A phenylalanine stands where a short, proline-bearing loop enters a strand in the phosphatidylglycerol/phosphatidylinositol transfer protein of Thamnocephalis sphaerospora. This protein is the target, and the binder is a nanobody of 121 residues. Every structure and every judgment about binding here comes from computation, not measurement.

The target sequence is: MLARTSVVFLAGLALAASQVTAQSSAGDLEFTGCNPGAQYPLSVHSIRVSPSPPKFGAPVKVTAVGDLSSTVSQGARAIITAKLGPFTQSREFNICSGSANSKLACPIAPGSNKRISITADLPDIPLRDENVELNVQLVNSDETTLVCLNTNVVIA

The starting nanobody is: QVQLQESGGGLVQPGGSLRLSCAASGRVFSDDPMSWFRQAPGKEREFVAVAKGGDGDTFYADSVQGRFTVSRDDAKNTVYLQMNSLKPEDTAVYYCAILQDDGTFLDEFYWGQGTQVTVSA

Structure prediction before any mutation:
Amino acid sequence: MLARTSVVFLAGLALAASQVTAQSSAGDLEFTGCNPGAQYPLSVHSIRVSPSPPKFGAPVKVTAVGDLSSTVSQGARAIITAKLGPFTQSREFNICSGSANSKLACPIAPGSNKRISITADLPDIPLRDENVELNVQLVNSDETTLVCLNTNVVIA
Amino acid sequence: QVQLQESGGGLVQPGGSLRLSCAASGRVFSDDPMSWFRQAPGKEREFVAVAKGGDGDTFYADSVQGRFTVSRDDAKNTVYLQMNSLKPEDTAVYYCAILQDDGTFLDEFYWGQGTQVTVSA
């Protein structure tokens, strides 16, 4: 239980989007860089979630598309800070687990239009229509920042 | 095993007061937010108040601000909710909840069984 719970929840919110057949308008997330004007090795073009909005207790698929200008090395980590109302938590996850459905197979070579799709199960929490403020920082194995993003996701 | 036990609920007239307690066991929660939620019949569970761990601040839902006070006694691993100026709208089952910082996220929200508060003339 402990090994997967936080990664599953936040990985579903941090990266990737997908289409839902009933509504070909899978939700695009609005996001901003943490430092205006900064350039990162990972330049994210879009993040989409399906369903939109995500629902507690149900799966969510997150798809991100972006350009990568340097290699993502084995040992790269995600540092995800989530704020849900008065509650704030921050967690660190190794992103290079090599899973077909939830993790990156590292090393990842530079390239354009890299597409990453992750499916996560959101926990069944008895709250609804909650805005979650997310800060997502990807850090390479050499401690360099690959990308830093801020976004908000409403979870139903 | 983590266990949360609420007490102090009951029947009270409008304008009255109650004090709820929630004793936690199974581990020390001095660094974890300890909070209160409530659920009225036919309504969804809603946030009431939180006492953040350590020297952290308290936070209240707008509907109870100024009437309710959350506090904690870390030596007893216990959170309290002092409810003053009670209204019929405060009628609900009140739940203690602890967000545990143990390397998991949101799935470690531990809940008590709840205590009934009824405010009626």

Residues are numbered sequentially along each chain, not by an antibody scheme. Each candidate is made from the best design so far, called the reference, and compared with it. The first reference is the starting nanobody, which the prediction cannot place reliably on the target.

With Phe59→Arg in CDR2, the binder is predicted to grip the target less well. A flat aromatic ring gives way to a flexible, charged chain, but neither version has a dependable pose, so contacts cannot explain the decline.

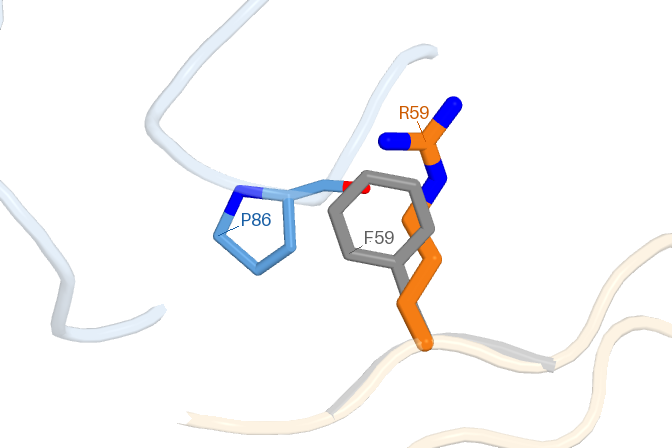
Phe59→Arg near target Pro86, with the old side chain in gray, the new one in orange and target residues in blue. Throughout, dashed lines are the polar contacts of just the one model drawn; the text goes by what most predictions agree on, which may be fewer bonds.

Phe105→Ser in CDR3 is expected to make the binder inferior to the reference. Serine removes a large nonpolar surface that might otherwise be buried, although the placement remains too uncertain to tell.

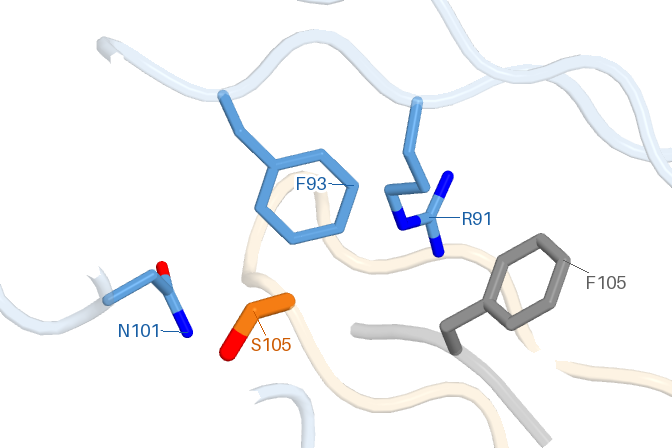
Phe105→Ser, with the target's Arg91, Phe93 and Asn101.

The candidate combining Thr104→Pro and Phe105→Ile is predicted to bind about as well as the reference. Proline restricts the CDR3 backbone and isoleucine keeps position 105 hydrophobic, but no reliable pose emerges. The starting nanobody remains the reference.

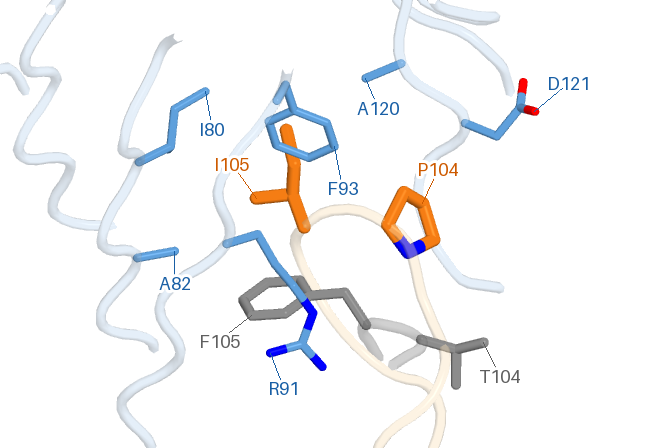
Thr104→Pro and Phe105→Ile, with target residues including Ile80, Ala82, Arg91 and Phe93.

The candidate with Gln100→Lys, Thr104→Pro and Leu106→Phe, all in CDR3, is predicted to perform better than the reference. A credible pose now appears. Phe106 lies against target Ala82, Leu84, Phe87 and Gln89, and both it and Lys100 make backbone hydrogen bonds to that glutamine. Pro104 only grazes target Gln89 and Arg91. A broad ring plausibly suits this largely nonpolar patch, but no mutation can be credited alone. All three are carried forward.

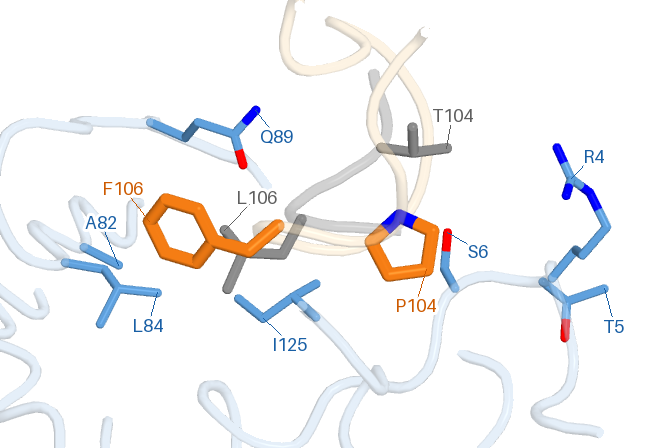
Leu106→Phe and Thr104→Pro, with target residues including Ala82, Leu84, Gln89 and Ile125.

Carrying Leu99→Ala, the nanobody is modelled as a far weaker binder than the reference. Leu99 of CDR3 rests against target Phe87 and Gln89, and with alanine the pose is no longer reliable. A methyl group is presumably too short to fill the space beside the target's ring.

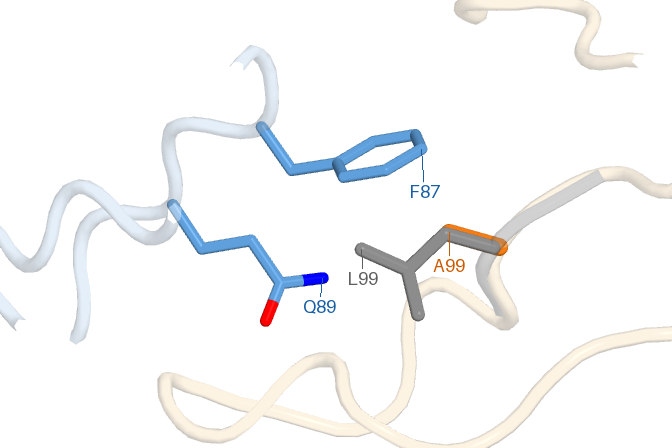
Leu99→Ala laid onto the reference pose, with target Phe87 and Gln89.

With Lys52→Glu, Phe106→Val and Phe109→Asn, the binder is expected to grip the target far less well. In the reference, Lys52 of CDR2 touches target Pro86 and hydrogen-bonds to its backbone, while both CDR3 phenylalanines meet target Phe87. The candidate has no dependable pose. Glutamate cannot donate that hydrogen bond, and neither valine nor asparagine offers a ring, so any of the three may contribute.

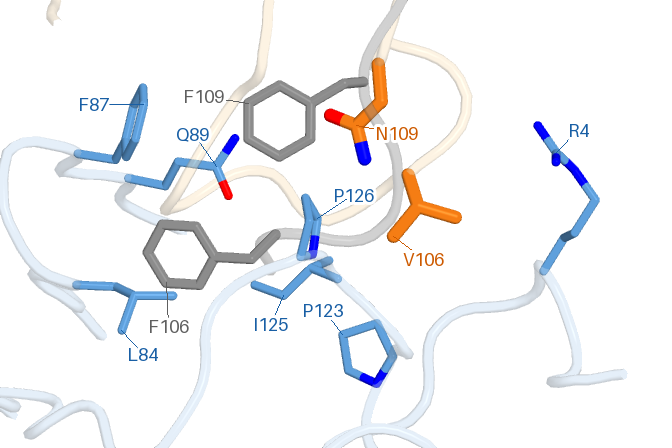
Phe106→Val and Phe109→Asn laid onto the reference pose, with target residues including Leu84, Phe87 and Ile125.

Together, Pro33→Asp and Phe105→Ile are predicted to make the binder superior to the reference. Position 33 in CDR1 touches target Phe87 before and after. Phe105 spreads over target Ile80, Ala82, Gln89, Ser90, Arg91 and Phe93, whereas isoleucine keeps to Ile80 and Arg91, and the binder's Phe106 now also reaches target Lys83. The smaller side chain may let the loop settle more closely, though the aspartate could equally be responsible. Both mutations enter the reference.

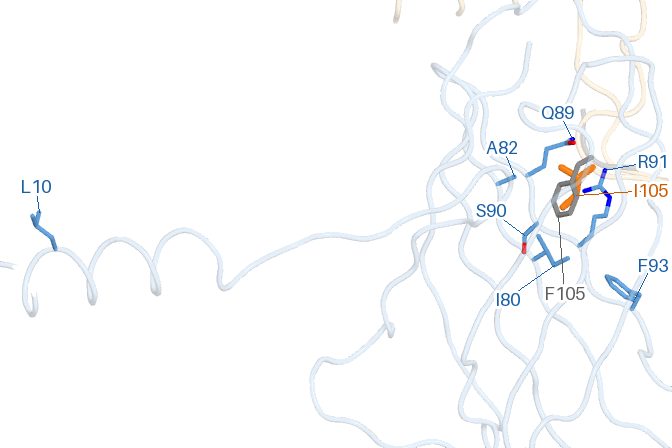
Phe105→Ile, with target residues including Ile80, Ala82, Arg91 and Phe93.

Relative to the reference, the candidate with Asp101→Asn and Asp107→Ser is predicted to bind better. Asp101 only brushes target Gln89 and Arg91, but Asn101 makes a backbone hydrogen bond to Arg91. Position 107 stays at the fringe of target Pro123. The binder's Arg45 gains contact with target Leu127, while its Phe37, Phe47 and Phe106 lose contact with target Pro126, Leu127 and Ile125, respectively. Removing two negative charges may help an acidic CDR3 lie along the strand. The pair is kept.

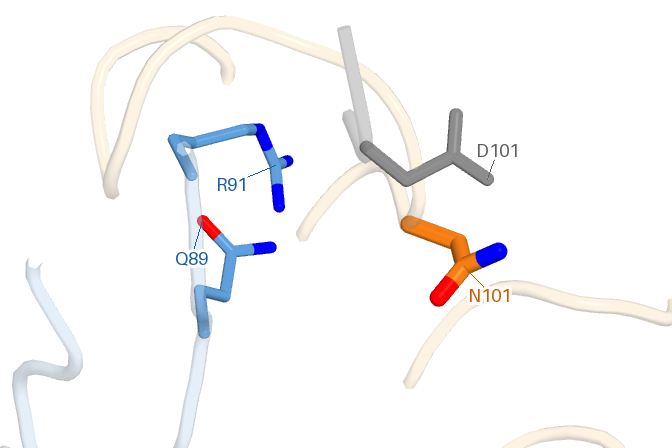
Asp101→Asn, with target Gln89 and Arg91.

The candidate with Lys52→Tyr and Ile105→Ser is predicted to perform worse than the reference. Tyr52 preserves the hydrogen bond to target Pro86 and adds packing there. Ser105 exchanges packing on target Ile80 and Arg91 for a backbone hydrogen bond to Arg91. The pose shifts: the binder's Asn101 loses its bond, and its Phe106 slides from target Lys83 and Leu84 toward Ile80, Ser90 and Arg91. Losing a hydrophobic anchor at 105 could explain this, but the tyrosine may share the blame.

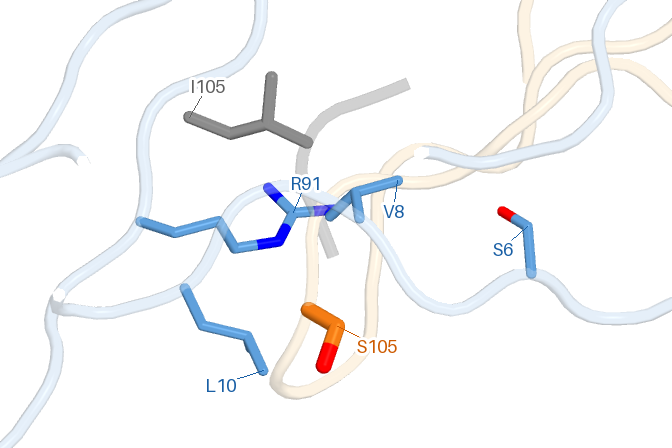
Ile105→Ser, with the target's Ser6, Val8, Leu10 and Arg91.

Carrying Asp33→Glu, the nanobody is expected to be a much weaker binder. Both side chains touch target Phe87, and the candidate even gains a salt bridge from its Glu44 to target Arg128 and a contact from its Pro104 to target Ala3. The contacts do not explain the loss. Since the charge is unchanged, the extra methylene may simply fit poorly.

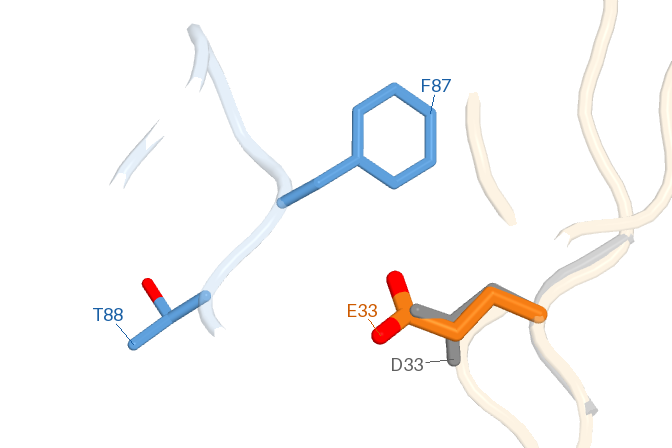
Asp33→Glu, with target Phe87 and Thr88.

With Pro104→Asp, the binder is predicted to grip the target far less well. Neither residue does more than graze the target, yet the pose moves. The binder's Ile105 and Ser107 gain backbone hydrogen bonds to target Arg91 and Gln89, respectively, while its Asn101 loses the bond to Arg91. Its Phe106 leaves target Lys83 and displaces Ile105 at target Ile80. Proline probably serves by shaping the loop, although the added charge may also matter.

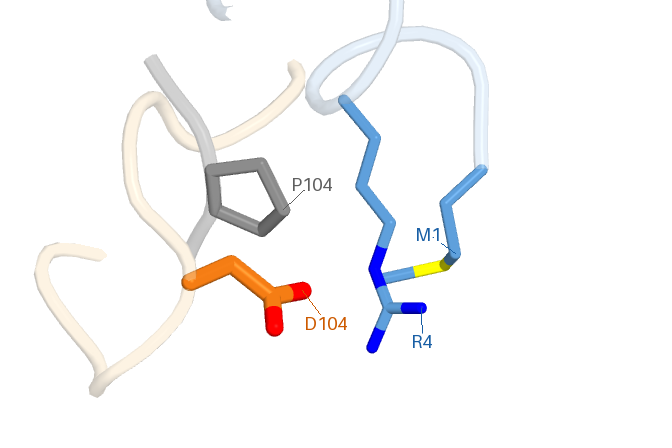
Pro104→Asp, with target Met1 and Arg4.

Lys52→His with Gly103→Glu is computed to leave the binder inferior to the reference. His52 touches target Pro86 but lacks the lysine's hydrogen bond, perhaps because it is shorter. Position 103 keeps its backbone hydrogen bond to target Arg91. The salt bridge from binder Glu44 to target Arg128 appears again, without rescuing the candidate.

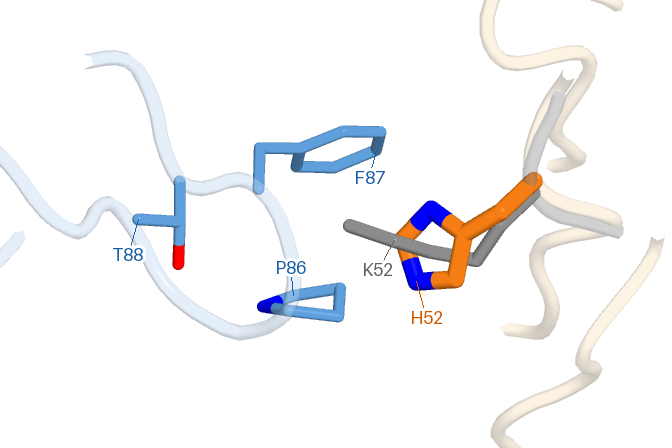
Lys52→His, with target Pro86, Phe87 and Thr88.

Relative to the reference, the Phe29→Ser candidate is predicted to bind better. Neither side chain at this CDR1 position touches the target consistently, but the binder's Asp102 gains a backbone hydrogen bond to target Arg91. The benefit seems indirect, perhaps arising from how the loops sit together. Ser29 is retained.

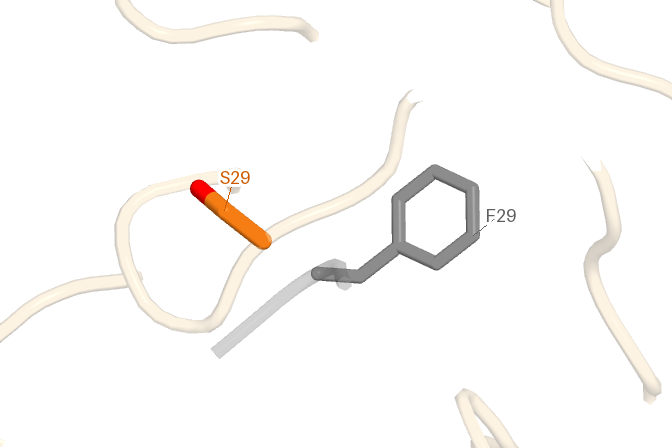
Phe29→Ser, with no target residue near enough to be drawn.

The Lys100→Thr candidate is expected to perform on par with the reference. The backbone hydrogen bond to target Gln89 survives, and the binder's Asn101 still bonds to target Arg91, though in a different way. The lysine's length and charge thus appear dispensable. With no gain, Lys100 stays.

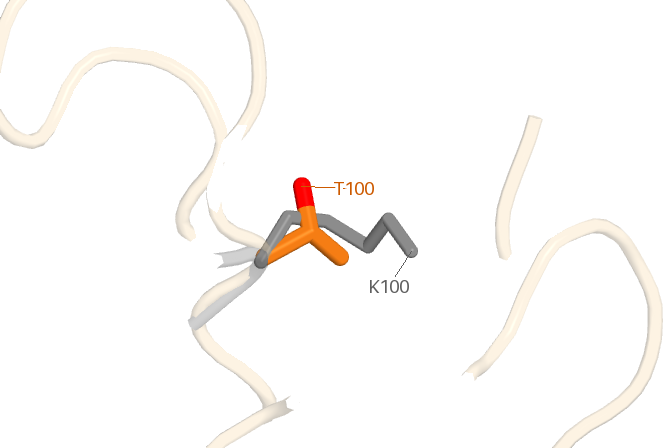
Lys100→Thr, with no target residue within drawing range.

Carrying Gly103→Glu alone, the nanobody is modelled as a far weaker binder than the reference. The backbone hydrogen bond to target Arg91 persists, but the one from binder Asp102 disappears, while binder Asn101 gains a bond to target Gln89. Glycine may permit a turn that glutamate strains, which would also fit the earlier decline with this mutation. A nearby arginine is no guarantee that an acid will help.

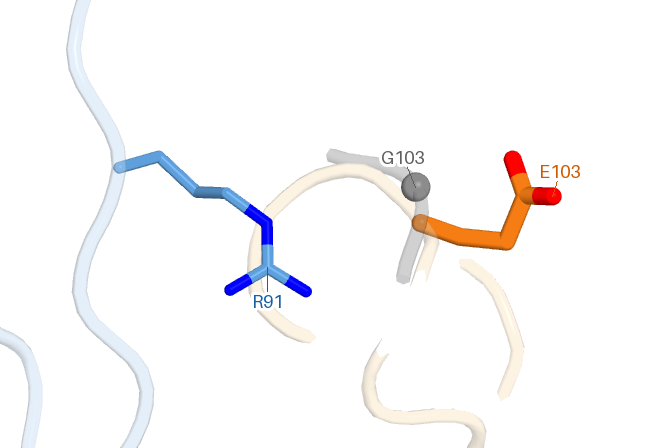
Gly103→Glu, with target Arg91.

With Ser107→Thr, the binder is predicted to grip the target about the same. Both small hydroxyl side chains only skim target Pro123. The bond from binder Asp102 to target Arg91 is lost here too, so that bond alone probably does not decide the outcome. Ser107 stays.

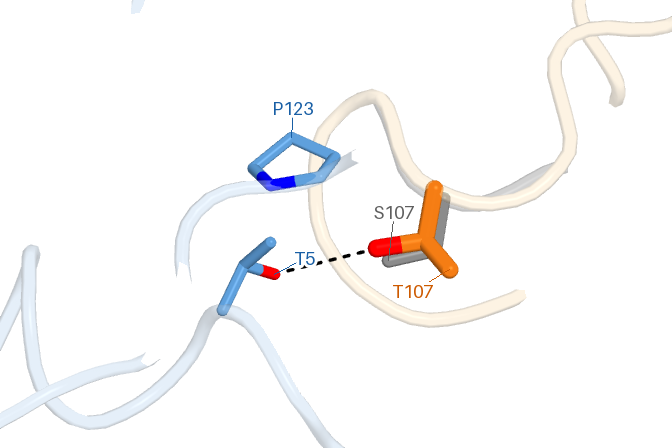
Ser107→Thr, with target Thr5 and Pro123.

The best design overall is therefore the one completed by Phe29→Ser, which also carries Pro33→Asp, Gln100→Lys, Asp101→Asn, Thr104→Pro, Phe105→Ile, Leu106→Phe and Asp107→Ser. It has a confidently modelled interface and is predicted to bind far better than the starting nanobody.

Its sequence is: QVQLQESGGGLVQPGGSLRLSCAASGRVSSDDDMSWFRQAPGKEREFVAVAKGGDGDTFYADSVQGRFTVSRDDAKNTVYLQMNSLKPEDTAVYYCAILKNDGPIFSEFYWGQGTQVTVSA

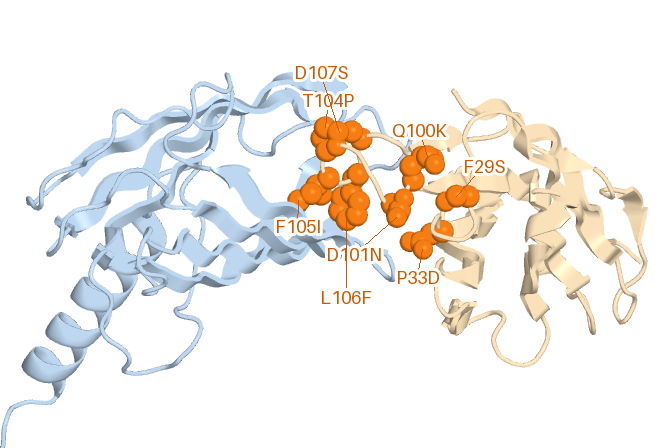
The final complex, with the target in pale blue, the binder in pale orange and the side chains that differ from the start as orange spheres.

The predictions favor a binder that surrounds target Phe87 with mostly hydrophobic side chains. Leu99, Phe106 and Phe109 do this from CDR3, joined by the binder's Phe37, Phe47 and Val50, with the short Asp33 and Ser35 alongside. Binder Ile105 extends the nonpolar contact to target Ile80 and Ala82. At target Pro86, the favored arrangement is a long hydrogen-bond donor at binder position 52, with Phe59 packing nearby. The framework meets the target's second loop, where binder Arg45 and Trp111 cover Pro126 and Leu127, and binder Glu44 pairs with Arg128.

Along target Gln89 and Arg91, the predictions favor backbone hydrogen bonds from a CDR3 that keeps Gly103 and Pro104. Threonine is tolerated at binder positions 100 and 107, and serine is preferred to phenylalanine at 29. The changes to avoid are shortening Leu99, lengthening Asp33, placing an acid at 103 or 104 and, less certainly, putting serine at 105. An extra hydrogen bond or salt bridge is not expected to make up for a poorer fit.